Q: The target is triose-phosphate isomerase from Enterobacteriaceae.

Target sequence: MTPIWLGTSWKMNKPLSQAMAWCETLAARMPEGCHPAIQPFVIPPFTAIQPVSHFLQTHQLPLLTGAQNMHEADQGAWTGEISAAMLAETGATLVELGHSERRAAFNESDAAINRKVHSDLGHGLR

Starting binder: MSDDDEYILAEVDDDAFLELFSEIDEFYDLARRAEEAARNGGGRLILTDDDGNEYTVEVRRRRQ

Predicted starting complex, target first:
Amino acid sequence: MTPIWLGTSWKMNKPLSQAMAWCETLAARMPEGCHPAIQPFVIPPFTAIQPVSHFLQTHQLPLLTGAQNMHEADQGAWTGEISAAMLAETGATLVELGHSERRAAFNESDAAINRKVHSDLGHGLR
Amino acid sequence: MSDDDEYILAEVDDDAFLELFSEIDEFYDLARRAEEAARNGGGRLILTDDDGNEYTVEVRRRRQ
């Protein structure tokens, strides 16, 4: 059966209080069983990745957490950017690369957008 | 050359995402409809809840 990745990106939305309210609502609505072919996921802004990932883990919710962006370098003088190593410790396993809103807003190249994250961090979703 | 890494990407707004998990039968219906949409080249699904609210789910077939 072909896997179905069902998810949502918050884009530039939800300060932490709203992020946690969203998580509480999800926990209240999530059924005990999940369709065997569906892998749900959520892509918060950087500020909410770790709190959301922690909430999902402690409430045993079957969602993966991802990042909206990731820099291609492992480290360096890339002020304001976020590397795979930084994301790995937040619990994120996915990166949403090549999103059209981001490409238009930040003039990102296809090469930078298409760089894959290490296998422990999950998939480049588009 | 291999097709064994294919998956279906179903994307939805954050508000609508919470509504998709209200009942197990709607969850299974979404899975069936997403597979149908993907076989037909992708597109938009319009889902309606018991209150008549409509949700758009964007469906695409993807390869890893």
């Amino acid at each position: 059966m072909t896997p179905i990745w069902l998810g949502t990106s918050w884009k530039m939305n939800k300060p932490l209080s709203q992020a946690m309210a969203w998580c509480e609502t999800l926990a209240a609505r999530m059924p005990e069983g999940c369709h065997p072919a569906i892998q749900p996921f959520v892509i918060p802004p950087f500020t909410a990745i770790q709190p959301v990932s922690h909430f999902l883990q402690t409430h045993q919710l079957p969602l993966l957490t991802g990042a909206q962006n990731m820099h291609e370098a492992d480290q360096g003088a890339w002020t304001g950017e976020i590397s795979a190593a930084m994301l790995a410790e937040t619990g994120a396993t996915l990166v949403e690369l090549g999103h059209s809103e981001r490409r238009a807003a930040f003039n990102e190249s296809d090469a930078a957008i298409n760089r894959k994250v290490h296998s422990d961090l999950g998939h480049g979703l588009r | 050359m291999s097709d064994d890494d294919e998956y279906i990407l179903a994307e939805v707004d954050d508000d609508a995402f919470l509504e998709l998990f209200s009942e197990i039968d709607e969850f299974y219906d979404l899975a069936r409809r997403a597979e149908e949409a993907a076989r037909n080249g992708g597109g938009r699904l319009i889902l309606t809840d018991d209150d008549g609210n409509e949700y758009t789910v964007e469906v695409r077939r993807r390869r890893q």

A: All structures and binding effects here are computational estimates that experiments would have to confirm.

Q: What does Asp14→Ala do in the binder's first helix?

A: Predicted affinity is about the same, so the starting design remains the parent. Alanine keeps the backbone hydrogen bonds to target Thr8 and Trp22 and packs on Trp22, but loses contact with target Trp10 and Lys14. Binder Asp15 takes over the salt bridge to that lysine, which may offset the loss.

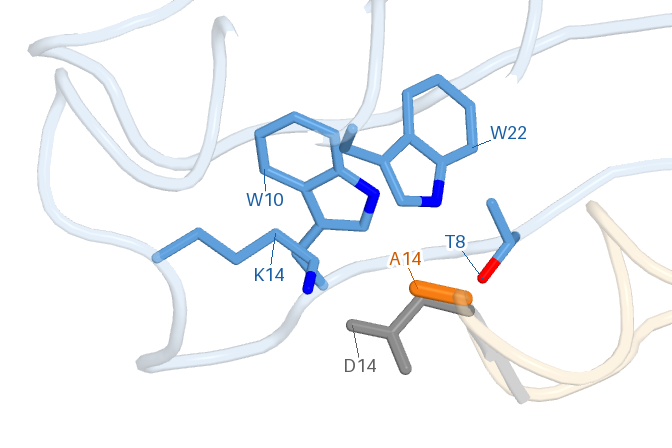
Asp14→Ala beside target Thr8, Trp10, Lys14 and Trp22, with the old side chain gray, the new one orange and target residues blue. Dashes in these pictures mark polar contacts in a single prediction; the text counts only contacts that most of the models share.

Q: What about Ile8→Asp, Phe21→Leu and Ala31→Trp together?

A: They are predicted to destabilize the complex severely, and the parent stays. Originally, Ile8 rests on target Thr2 and Ile4, Phe21 on target Leu26, Met30 and Pro31, and Ala31 on target His35 and Ile38. The variant has no reliable placement, so its contacts are unknown. A charge against Ile4 or excess bulk against Ile38 could be responsible.

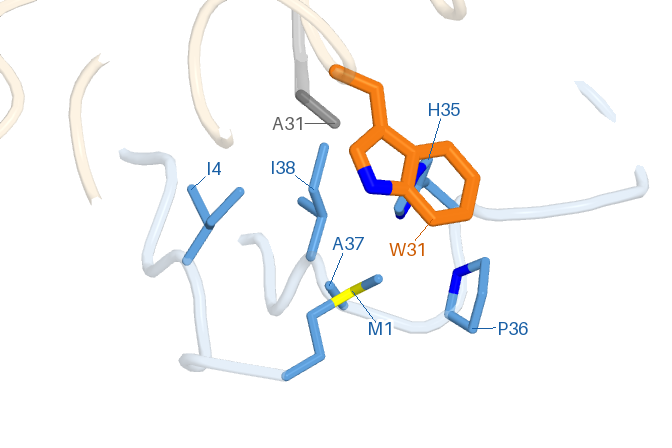
Ala31→Trp, laid onto the parent's pose, near target Ile4, His35 and Ile38.

Q: And Ile24→Arg, in the second helix?

A: Predicted binding hardly shifts, and the change is dropped. Isoleucine only grazes target Gly33, and arginine finds no lasting partner, so there seems little to lose or gain.

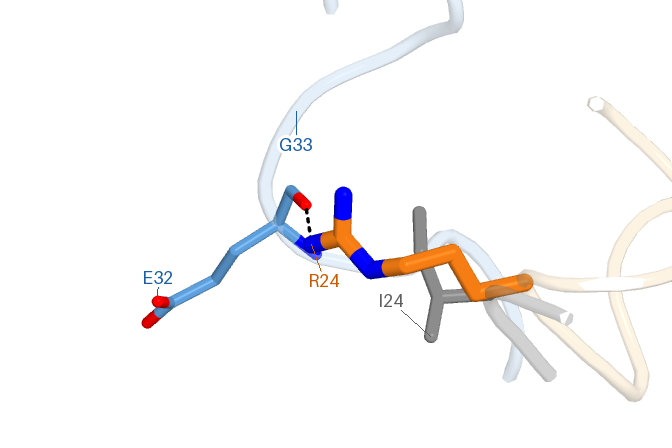
Ile24→Arg near target Glu32 and Gly33.

Q: Suppose Ile24→Arg comes with Asp13→Ser in the loop before the first helix?

A: Predicted affinity is essentially unchanged, as is the parent. Serine, like aspartate, just brushes target Thr8. Arg24 now hydrogen-bonds to the backbone of target Glu32, without evident benefit.

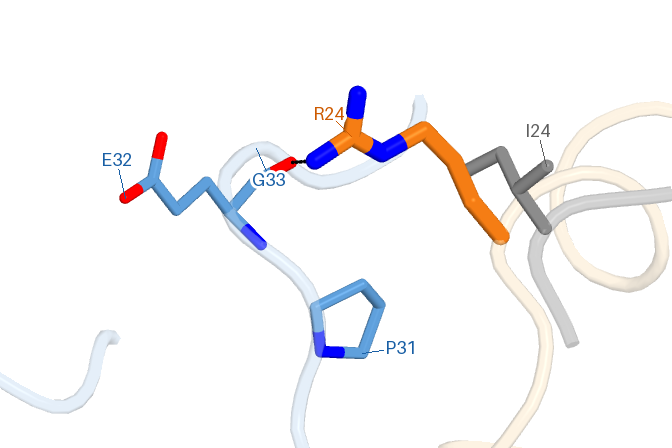
Ile24→Arg beside target Pro31, Glu32 and Gly33.

Q: How do Ser22→Ala, Phe27→Gln and Arg62→Glu fare?

A: They are predicted to improve binding, and this design becomes the parent. Ala22 packs against target Arg29, which serine scarcely reached. Phe27 lay against target Cys34, His35 and Ile38; glutamine keeps Cys34 and hydrogen-bonds to the His35 backbone. Binder Phe17 and Phe21 also reach target Pro40, while position 62 makes no lasting contact either way. A polar group may suit this loop's backbone, but no single change can be credited.

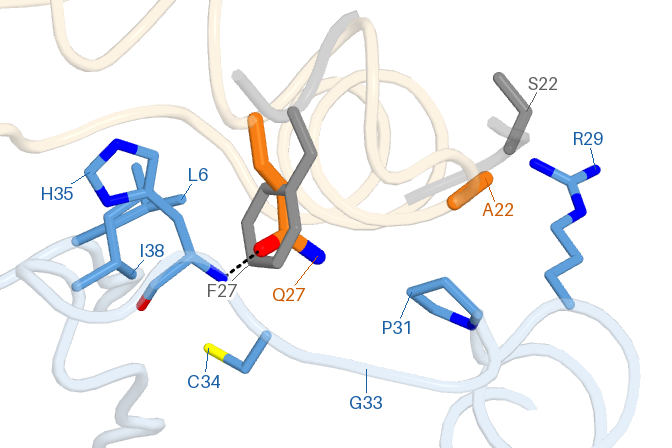
Phe27→Gln and Ser22→Ala with target Arg29, Cys34, His35 and Ile38.

Q: What happens with Phe17→Leu in the first helix?

A: Predicted affinity increases, making this the new parent. Leucine holds on to target Leu6, Thr8 and Trp22 while giving up the ring's contacts with Gly7, Pro40 and Leu63. Binder Leu18 gains packing on target Arg29, and binder Leu20 on target Leu6. A smaller hydrophobic side chain perhaps lets the whole helix settle more comfortably.

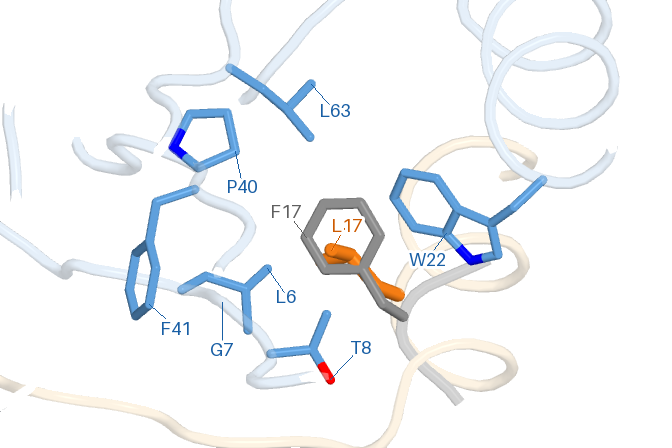
Phe17→Leu among target Leu6, Thr8, Trp22, Pro40 and Leu63.

Q: What do Glu11→His, Gln27→Ile and Glu35→Gly do?

A: The set is predicted to impair binding badly and is discarded. His11 removes a like-charge encounter with target Glu96 but makes only glancing contacts. Ile27 cannot form glutamine's hydrogen bonds to the backbone of target Gly33 and His35. Gly35 loses a faint touch on target Thr2 and may loosen the second helix, since glycine tends to weaken helices. Their individual costs are unresolved.

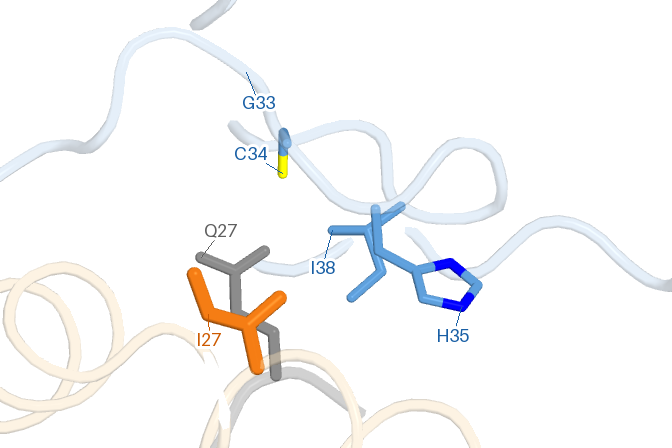
Gln27→Ile beside target Gly33, Cys34, His35 and Ile38.

Q: How about Asp14→Ser, Leu18→Asn and Ile24→Pro?

A: Predicted affinity decreases, so the parent stands. Ser14 replaces the salt bridge to target Lys14 with a hydrogen bond. Asn18 keeps target Trp22 and Leu26 but loses leucine's contacts with Thr25 and Arg29. Pro24 gives up a backbone hydrogen bond to target Glu32 and packing on Cys34. Since alanine was tolerated at 14, the polar asparagine and backbone-constraining proline are likelier causes.

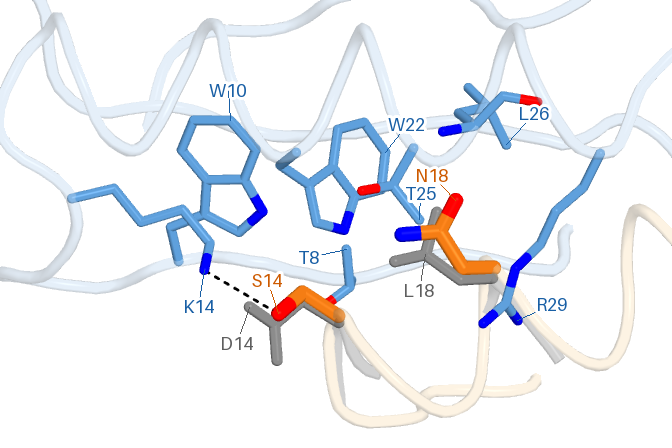
Asp14→Ser and Leu18→Asn facing target Lys14, Trp22, Thr25, Leu26 and Arg29.

Q: What does Tyr7→His do in the first strand?

A: It is predicted to destabilize the complex and is not kept. Tyrosine packs on target Pro3 and Trp5. Histidine retains Trp5 and adds a hydrogen bond to it, but trades Pro3 for Thr2. Neighboring binder Ile8 loses its backbone pairing with target Pro3, suggesting that the larger ring helps hold this end of the strand down.

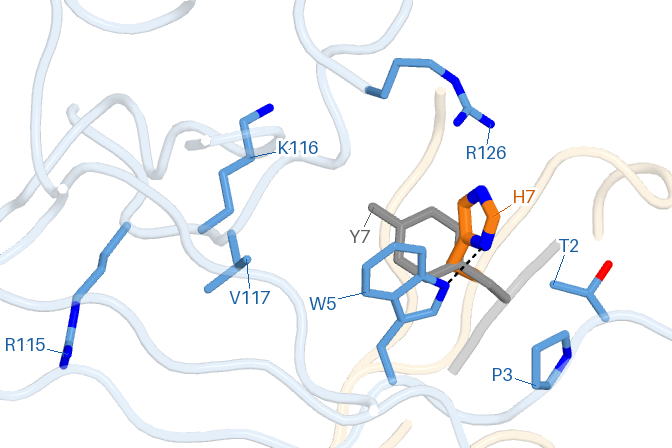
Tyr7→His near target Thr2, Pro3 and Trp5.

Q: And Leu17→Val?

A: This lowers predicted affinity, so leucine stays. Valine touches target Leu6, Gly7 and Thr8 but no longer reaches Trp22, and binder Asp14 also loses its packing on that tryptophan. Valine is probably too short here, and its branching near the backbone suits a helix less well.

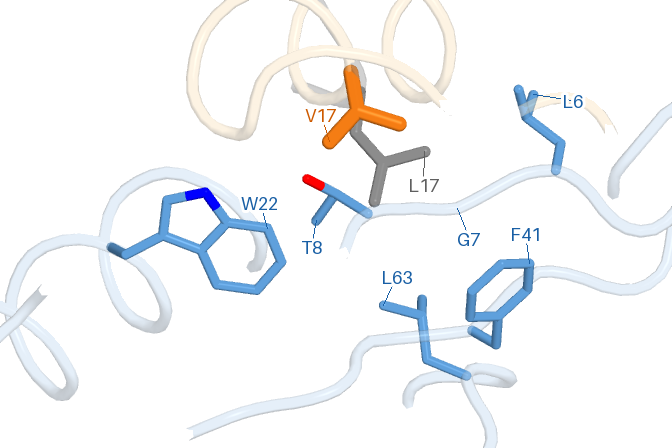
Leu17→Val with target Leu6, Gly7, Thr8 and Trp22.

Q: What comes of Met1→Ala, Phe21→Tyr and Tyr28→Met?

A: Predicted affinity falls sharply, and the parent is retained. Position 1 has no stable contact either way, and Met28 packs on target His35 as tyrosine did. Tyr21 keeps phenylalanine's contacts, adds target Leu6 and Leu63, and hydrogen-bonds to the backbone of target Leu6 and Phe41. However, binder Asp14 loses its backbone bond to target Thr8. The hydroxyl may wedge the helix out of place, though its effect is not isolated.

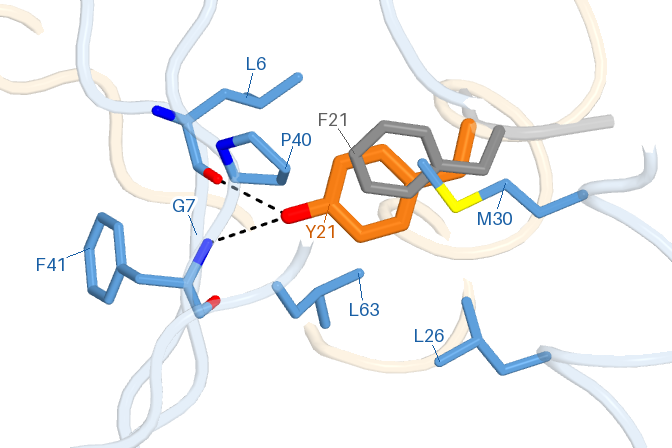
Phe21→Tyr among target Leu6, Leu26, Met30, Phe41 and Leu63.

Q: And Phe21→Ile with Gln27→Val and Tyr28→Trp?

A: These are predicted to impair binding heavily, so none carries forward. Ile21 keeps target Met30 and Pro40 but loses Leu26 and Cys34. Val27 exchanges glutamine's hydrogen bonds for packing on target His35 and Ile38, while Trp28 still meets His35. A poorly filled pocket and lost hydrogen bonds could both contribute.

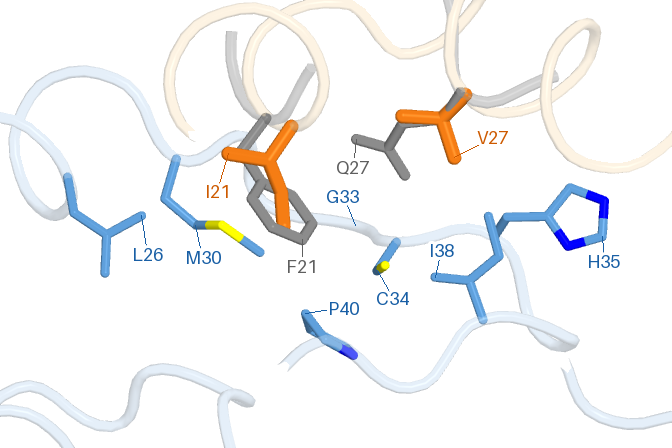
Phe21→Ile and Gln27→Val near target Leu26, Met30, His35, Ile38 and Pro40.

Q: What about Ile8→Glu and Glu11→His, both in the first strand?

A: The pair is predicted to destabilize the complex greatly and is set aside. No dependable pose emerges. In the parent, Ile8 covers target Thr2 and Ile4 and pairs through its backbone with Pro3 and Trp5, while Glu11 lies near target Glu96. Both designs with an acid at 8 lack a clear pose, hinting that it needs a hydrophobic residue, but both contain other changes.

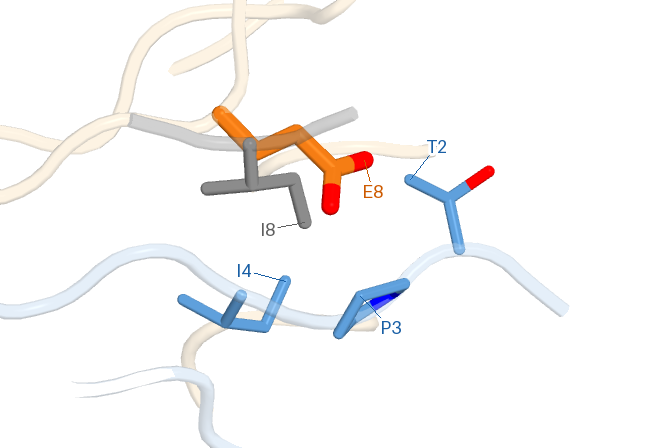
Ile8→Glu beside target Thr2, Pro3 and Ile4.

Q: How do Leu20→Ile and Ile24→Leu compare with the parent?

A: Predicted binding is comparable, and the parent continues. Position 20 still packs on target Leu6, and position 24 on target Cys34, although its backbone bond to Glu32 disappears. Swapping these similar hydrophobic side chains apparently preserves what matters.

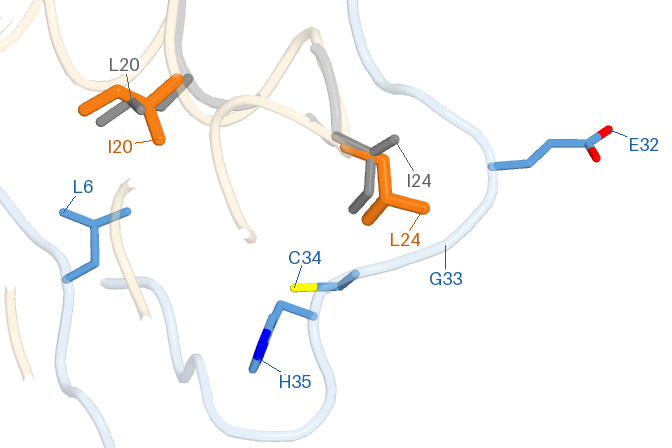
Ile24→Leu and Leu20→Ile with target Leu6, Glu32 and Cys34.

Q: And Leu20→Gln alone?

A: Predicted affinity drops steeply, so the change is rejected. Glutamine hardly meets target Leu6, where leucine packed, and binder Ala22 loses contact with target Arg29. Given that isoleucine was tolerated, the need here appears to be a nonpolar surface against Leu6.

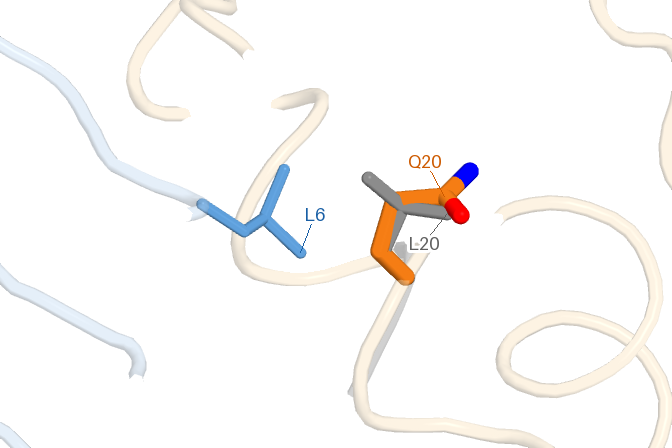
Leu20→Gln next to target Leu6.

Q: What do Asp13→Ser and Phe21→Leu do together?

A: They are predicted to stabilize the complex, and this design becomes the parent. Ser13 still only skims target Thr8. Leu21 keeps target Leu26, Met30 and Pro40 and exchanges Cys34 for Leu63, while binder Tyr7 gains target His123. Serine made no apparent difference in its earlier pairing, so leucine's fit is the likelier cause. That also suggests the earlier severe loss involving Leu21 came from the accompanying changes.

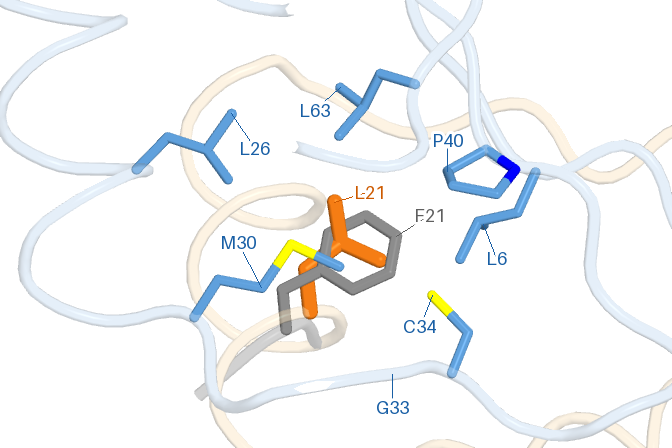
Phe21→Leu among target Leu26, Met30, Cys34, Pro40 and Leu63.

Q: What about Tyr7→Glu, Leu18→Met and Gln27→Glu?

A: A large decrease in predicted affinity leaves the parent in place. Glu7 packs on and hydrogen-bonds to target Trp5 but loses Pro3 and His123. Met18 keeps leucine's contacts and adds target Arg29. Glu27 retains the bond to the target His35 backbone but loses Ile38. Removing the tyrosine ring is a plausible cause, consistent with histidine's result, though the new charge at 27 may also matter.

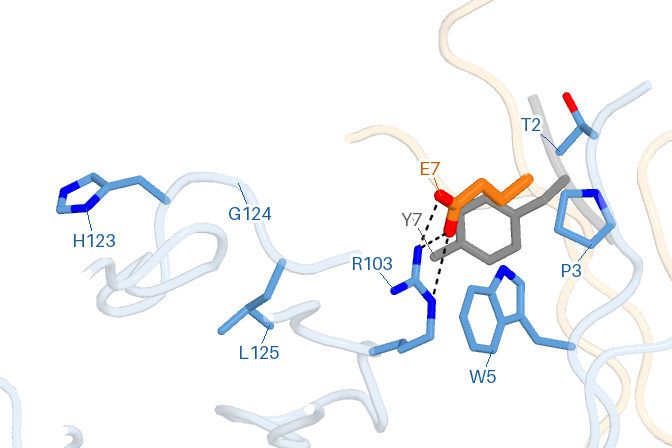
Tyr7→Glu near target Pro3, Trp5 and His123.

Q: Which design is best overall?

A: It is the one carrying Asp13→Ser, Phe17→Leu, Phe21→Leu, Ser22→Ala, Phe27→Gln and Arg62→Glu. Its predicted binding is far better than the starting design's, and its interface is modelled with confidence.

Final binder: MSDDDEYILAEVSDDALLELLAEIDEQYDLARRAEEAARNGGGRLILTDDDGNEYTVEVRRERQ

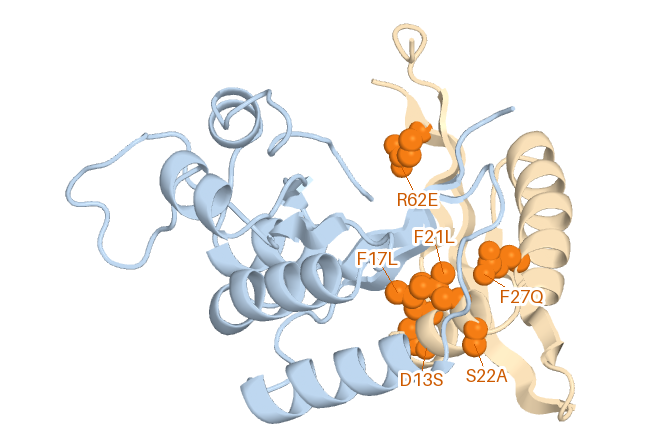
The final complex, with the target pale blue, the binder pale orange and side chains that differ from the start as orange spheres.

Q: What does this target want from a binder?

A: The predictions favor a strand whose positions 8 and 10, with loop position 12, pair through the backbone with target Pro3, Trp5 and Gly7. Tyrosine suits position 7, against target Pro3 and Trp5, and position 8 probably needs to stay hydrophobic.

In the first helix, they favor medium-sized nonpolar side chains facing target Leu6, Trp22, Leu26 and Met30. Leucine outperforms both phenylalanine and valine at 17, leucine or isoleucine serves at 20, and the best design has leucine at 18 and 21. Alanine at 22 and glutamine at 27, which bonds to the target His35 backbone, also belong to it, though neither is assessed alone. Positions 13, 14 and 24 look more permissive.

The clearest changes to avoid are glutamine at 20, valine at 17 and histidine at 7. Evidence from combined changes also argues against acids at 7 or 8, asparagine at 18, tyrosine or isoleucine at 21, proline at 24, and valine or isoleucine at 27. An extra hydrogen bond is no guarantee of better predicted binding, especially when it disturbs neighboring packing or backbone pairing.